Q: The target is a Sel1 repeat family protein from Xenorhabdus, possibly a single domain of it: MDEKTHIEILHALANSGHIGAQYELGTMYAEGKGVKQDYIKAKDWYEKAALQGDIDSQASLGFMYYNAEGIPQDYIKAKEWFEKAAAQGSAASQAFLGIMYYVLCIM

The starting nanobody, numbered sequentially along its chain: EVQLVESGGGLVQAGGSLRLSCAASGSIFGGFKMGWYRQAPGKQRVVVASITIFGRITYSNSVKGRFTISRDNAKNTVYLQMNSLKPEDTAVYYCWLRIGLSREYWGQGTQVTVSS

The predicted pose of the binder on its target:
């Protein structure tokens, strides 16, 4: 299967609500692999997957807002997305929240 | 500053196994992707495997079923277990780490040589 056909299939799956395809498209747009790099499209696809509970998409949104990856920095939104990822039981997400609380809120 | 230190490369007979390790040190934020790329002589550097901090794994087709990636988040270390090695797996293997979407870090590479 060539790259163009694979990307077309991913768009169809993502448009139908497939969480894995939505995350994969988000990553492809963020990295500019197989498609022209577009951080806004990356954020939009990550949001769709994240709203369906995809932990990696929730974390990716957290990092996008924390690092200002093609979007305005927003530490409050970053924390909120990391909280959603952490609520799904990941010790790694809890560690990220610890770092964020130290940076943002603890004097 | 993130520093990546690979270990575990070397010479092995076809059909053998090697385990690569890569420890990330410095001001590590976390919540990112780690993985392995390889570059064979005269070829482009290509992805071998990657793993997110939440454990989502991707393998290239050439290594599926033979290689296993894992990570220890407490040690910021990623591992690559390479079984059933073939001469075609001969390459310099690079540890790779991405923070967010824009900041990438690369190890210096470790040579893996598989003799026939």
């Amino acid at each position: 299967m060539d790259e163009k056909t694979h990307i077309e299939i991913l768009h169809a799956l993502a448009n139908s609500g497939h969480i894995g395809a939505q995350y994969e498209l988000g990553t492809m747009y963020a990295e500019g692999k197989g498609v022209k790099q577009d951080y806004i499209k990356a954020k939009d696809w990550y949001e769709k997957a994240a709203l369906q509970g995809d932990i990696d998409s929730q974390a990716s949104l957290g990092f996008m807002y924390y690092n200002a990856e093609g979007i305005p920095q927003d530490y409050i939104k970053a924390k909120e997305w990391f909280e959603k990822a952490a609520a799904q039981g990941s010790a790694a997400s809890q560690a990220f929240l610890g770092i964020m609380y130290y940076v943002l809120c603890i004097m | 500053e993130v520093q990546l230190v690979e270990s575990g490369g070397g010479l092995v007979q076809a059909g053998g196994s090697l385990r690569l390790s890569c420890a990330a040190s410095g001001s590590i934020f976390g919540g990112f992707k780690m993985g392995w790329y390889r570059q064979a002589p005269g070829k482009q550097r290509v992805v071998v495997a990657s793993i997110t901090i939440f454990g989502r794994i991707t393998y290239s087709n050439s290594v599926k079923g033979r290689f296993t990636i894992s990570r220890d988040n407490a040690k910021n270390t990623v591992y690559l277990q390479m079984n059933s090695l073939k001469p075609e797996d001969t390459a310099v293997y690079y540890c790779w780490l991405r923070i967010g979407l824009s900041r990438e870090y690369w190890g210096q590479g470790t040579q893996v040589t598989v003799s026939s």

A: All structures here are computed, and every gain or loss in binding reflects how a prediction model rates that variant's interface, with nothing measured.

Q: The first step is L101I, in the binder's CDR3. What does the leucine touch, and how does the change fare?

A: The starting design has no reliable placement on the target, so no partner can be named. L101I is predicted to bind more weakly. Its placement is also uncertain, leaving the loss unexplained, and the start remains the reference.

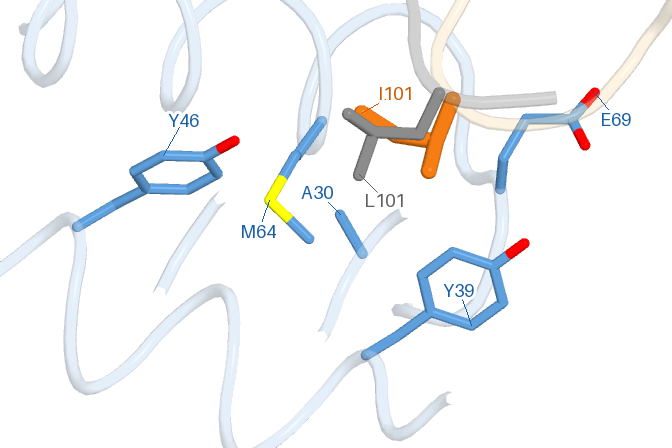
L101I near target A30, Y39, Y46, M64 and E69, with the old side chain gray, the new one orange and target residues blue. These views use one predicted model apiece and draw its polar contacts as dashes; the description keeps to bonds found in a majority of the models.

Q: What about F32L in CDR1, where the contacts are likewise unknown?

A: It is inferior by the score. Leucine gives up the aromatic ring, but with neither design firmly placed, the loss cannot be traced to a contact.

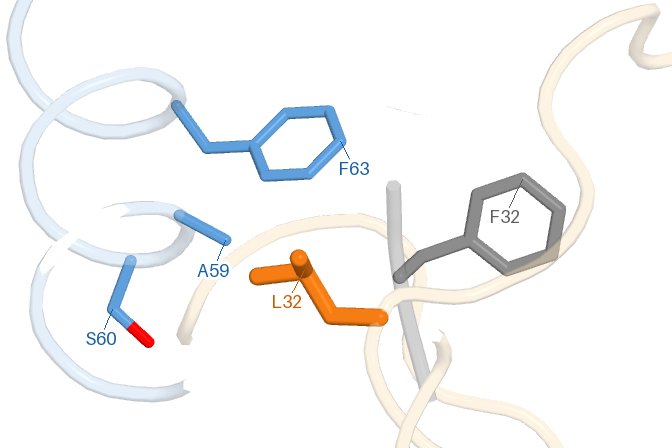
F32L with target A59, S60 and F63.

Q: G30K puts a long, positive side chain on a CDR1 glycine with no established partner. What happens?

A: The change is predicted to be damaging. The model still cannot settle how the proteins meet, so it offers no structural reason.

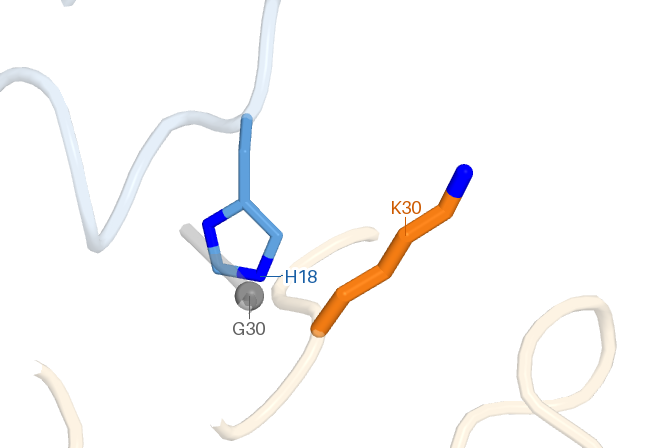
G30K near target H18, with the old binder laid onto the new pose.

Q: And F54K, in CDR2?

A: The phenylalanine has no dependable contacts to go by. With lysine the nanobody is predicted to bind more weakly, and its position stays unresolved.

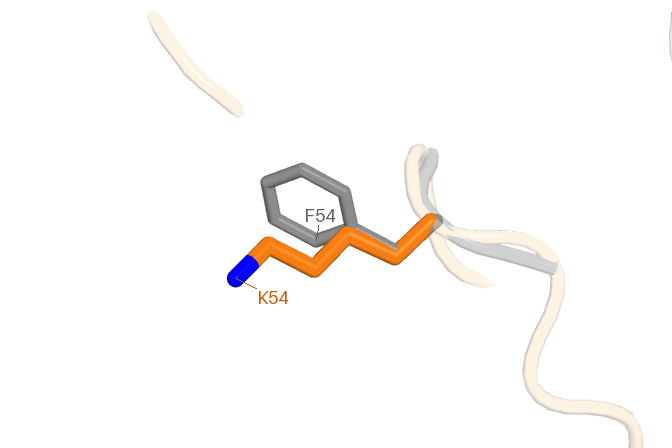
F54K, with the old binder laid onto the new pose and no target residue close enough to draw.

Q: T52R lengthens another CDR2 residue whose partners are unknown. How does it compare?

A: By the score, it is inferior to the start. No trustworthy arrangement emerges to explain why.

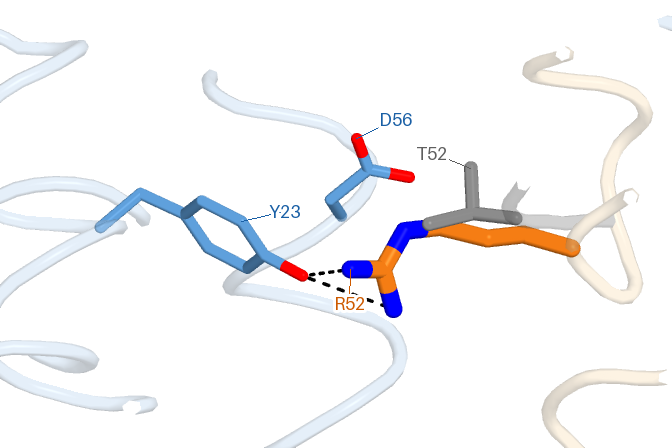
T52R with target Y23 and D56.

Q: What does F54H do, exchanging that unplaced CDR2 phenylalanine for a polar ring?

A: This variant is predicted to bind far more tightly and becomes the reference. A defined complex appears, in which binder H54 rests against target I55, D56 and S90 and hydrogen-bonds to D56 and S90. Histidine offers both a flat surface and polar nitrogens, which probably suits a site where a hydrophobic side chain lies beside a carboxylate and a hydroxyl.

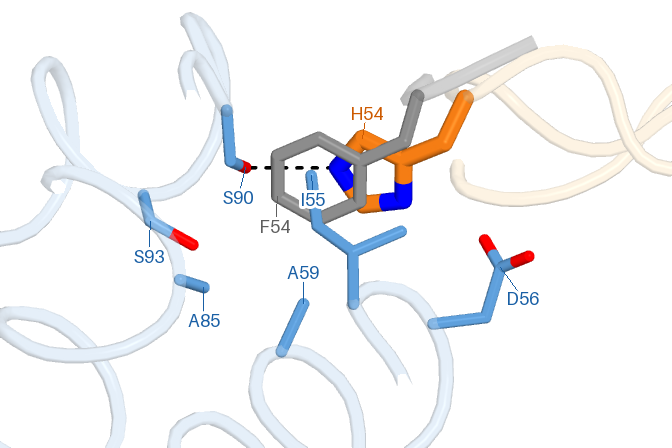
F54H among target I55, D56, A59, A85, S90 and S93.

Q: Next is R56Y, also in the binder's CDR2. What is the arginine doing?

A: It lies against target Y23 and D56 and forms salt bridges with target D54 and D56. Tyrosine is predicted to be severely damaging, and the defined binding mode disappears. A neutral ring cannot replace the charge pairing with those aspartates, which is the likely cause.

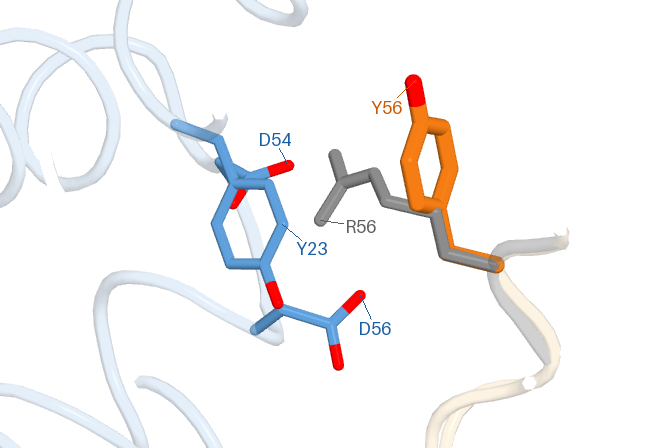
R56Y with target Y23, D54 and D56, the variant laid onto the earlier design's pose.

Q: E104R reverses a charge in CDR3. What comes of that?

A: Binder E104 forms a salt bridge with target K33. Arginine is predicted to be advantageous, so F54H/E104R becomes the reference. R104 only grazes target E31, but contacts change elsewhere: binder F32 moves from target F96 to A92, and binder I99 takes up F96. Binder Y37 loses its hydrogen bond to target K33, and binder I53 leaves target A92. The gain may come from this repacking, or from a positive charge near E31, since the arginine makes little direct contact.

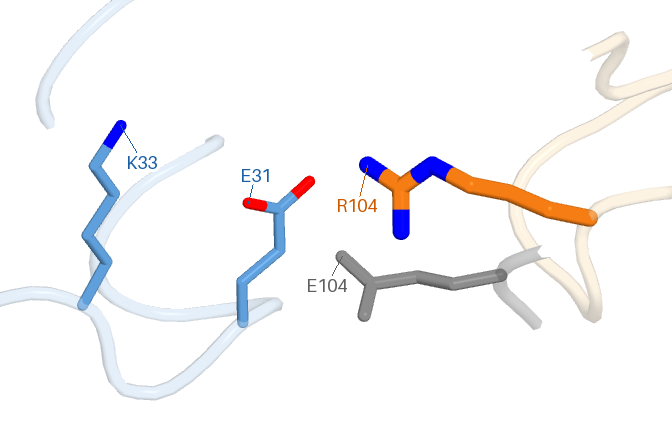
E104R with target E31 and K33.

Q: With R104 in place, H54F restores the original ring. Binder H54 currently packs and hydrogen-bonds at the target's I55, D56 and S90 site. What is the result?

A: Binding is predicted to be much weaker. Phenylalanine touches target I55, D56, A92 and F96, but makes neither hydrogen bond. Binder F32, I99 and L101 lose their contacts with target A92, F96 and F63, respectively. New contacts form, including binder I28 with target Y102, yet they apparently cannot make up for the polar anchor.

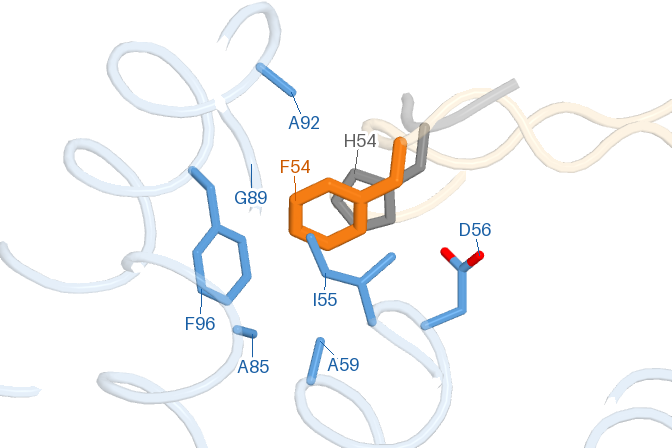
H54F among target I55, D56, A59, A85, G89, A92 and F96.

Q: How does F32L fare on this reference, where binder F32 sits against target F63 and A92?

A: It is inferior by the score. Leucine keeps F63 but loses A92, which binder I53 picks up. Binder I99 leaves target F96, while binder L101 trades target S60 and F63 for A30 and a backbone hydrogen bond to E69. The smaller side chain probably supports this hydrophobic cluster less well.

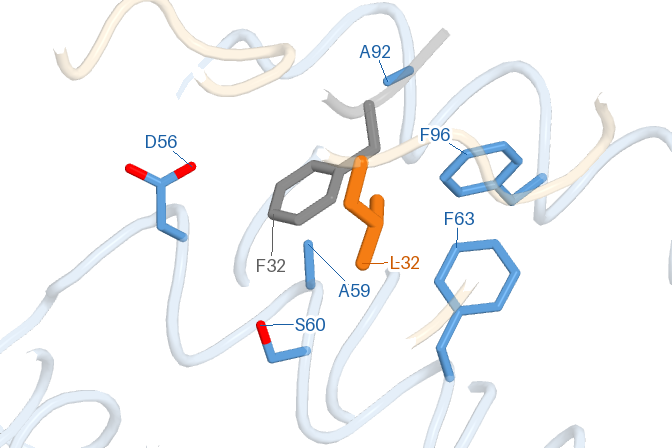
F32L with target D56, A59, S60, F63, A92 and F96.

Q: And F32M, a flexible side chain in place of that same ring between target F63 and A92?

A: The variant is predicted to bind far more weakly. Methionine touches target A59 and neither of the ring's partners. Binder I99 again loses target F96, and binder L101 loses target F63 while gaining Y46. Taken with leucine, this suggests that hydrophobicity alone is insufficient and that the broad, rigid ring matters.

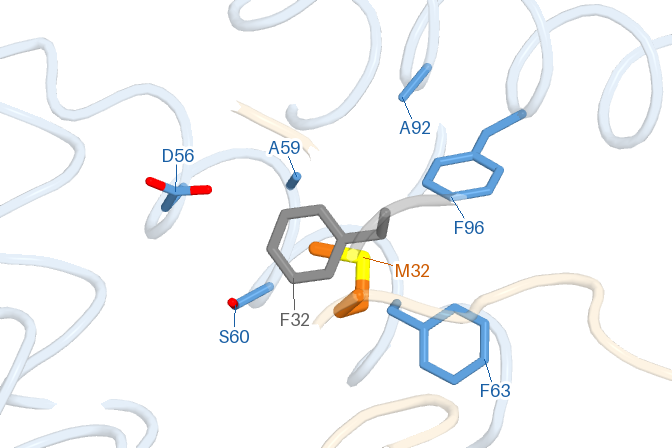
F32M with target D56, A59, S60, F63, A92 and F96.

Q: H54S puts a small polar residue where the binder's histidine meets target I55, D56 and S90. How does that go?

A: Serine is predicted to be highly damaging. It hydrogen-bonds to target D56 through both side chain and backbone, but loses the ring's packing and the bond to S90. The nanobody shifts, with binder F32 leaving target A92 and binder R56 no longer packing against target D56. Bonding to the aspartate alone seems too little to hold the arrangement.

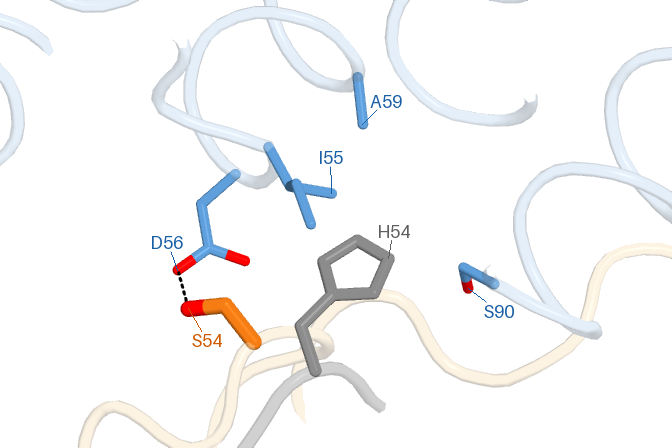
H54S with target I55, D56, A59 and S90.

Q: What about T52H in CDR2?

A: Binder T52 touches target D56 and hydrogen-bonds to it. Histidine is far inferior by the score, and the model can no longer place the nanobody reliably. With binder H54 and R56 also gathered around that aspartate, there may be room only for a small residue, which would fit the earlier result with arginine too.

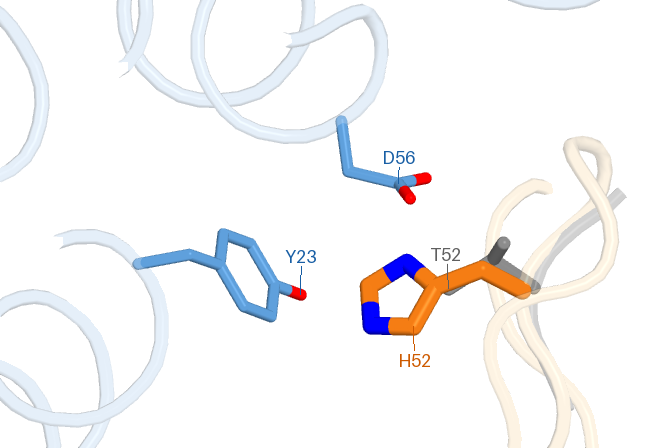
T52H with target Y23 and D56, the variant laid onto the earlier design's pose.

Q: G100R changes a CDR3 glycine that only brushes target F63. What follows?

A: Much weaker binding is predicted, with no dependable complex. The glycine sits between binder I99 and L101, both of which meet hydrophobic target residues. A bulky, charged side chain may crowd that surface, or the loop may need glycine's flexibility.

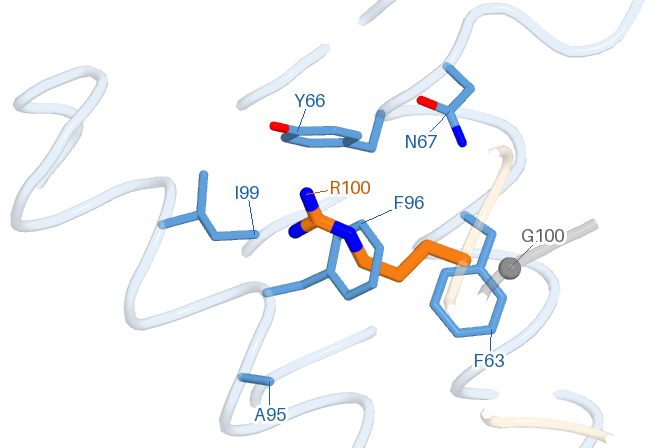
G100R with target F63, Y66, N67, A95, F96 and I99, the variant laid onto the earlier design's pose.

Q: T58Y alters a CDR2 threonine that has no consistent contact with the target. What is the effect?

A: It is predicted to be strongly damaging. Tyrosine makes no lasting contact either, although binder I53 replaces binder F32 against target A92. The contacts do not explain so large a loss.

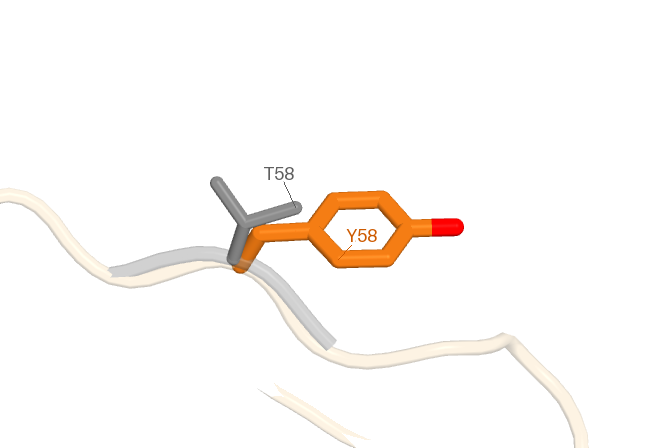
T58Y, with no target residue close enough to draw.

Q: How about H54M, replacing the binder histidine that touches target I55 and bonds to D56 and S90?

A: Methionine is far inferior by the score, and the nanobody's placement becomes uncertain. It has neither a ring nor a side-chain hydrogen-bond donor. Of the residues tried here, only histidine has both, which plausibly explains its lead over phenylalanine, lysine, serine and methionine.

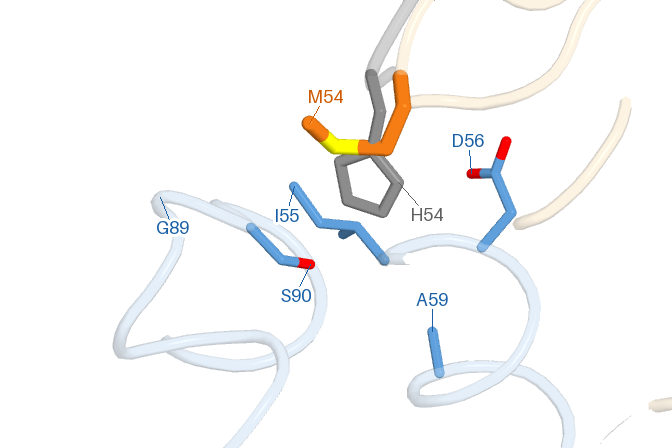
H54M with target I55, D56, A59, G89 and S90.

Q: Which design comes out best overall?

A: F54H/E104R is predicted to bind far more tightly than the start, though confidence in its interface is only moderate. Its sequence is: EVQLVESGGGLVQAGGSLRLSCAASGSIFGGFKMGWYRQAPGKQRVVVASITIHGRITYSNSVKGRFTISRDNAKNTVYLQMNSLKPEDTAVYYCWLRIGLSRRYWGQGTQVTVSS

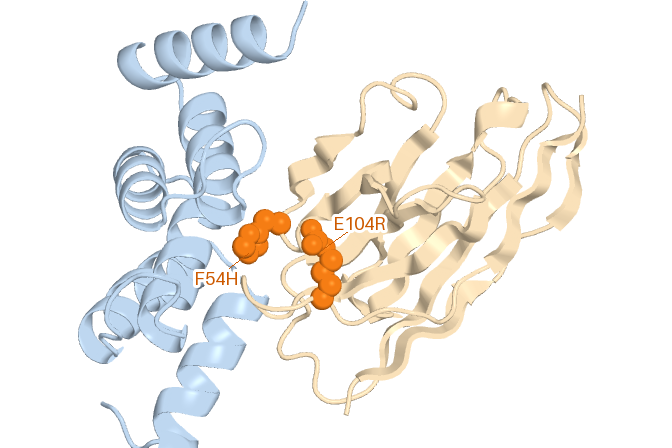
The whole final complex, with the target pale blue, the binder pale orange and the side chains that differ from the start as orange spheres.

Q: What does this target want from a binder?

A: The predictions favor a polar CDR2 anchor around target D56. That means a small hydrogen-bonding threonine at binder position 52, a histidine at 54 that also reaches target I55 and S90, and an arginine at 56 that pairs with both target aspartates, D54 and D56.

Beside it they favor hydrophobic packing on the target's helices, with an aromatic ring at binder position 32 against target F63 and A92. Binder F29 meets target I99, binder I99 meets target F96, and binder L101 meets target S60, F63 and M64. Binder R98 adds a salt bridge to target E31, near which arginine is preferred to glutamate at binder position 104. Binder F29, R98 and I99 are never varied, and L101 only before a defined complex appears, so their roles rest on modelled contacts.

The predictions argue against bulky replacements at binder positions 52, 58 and 100, losing the charge at 56, aliphatic substitutes at 32, and residues at 54 that offer only packing or only hydrogen bonding.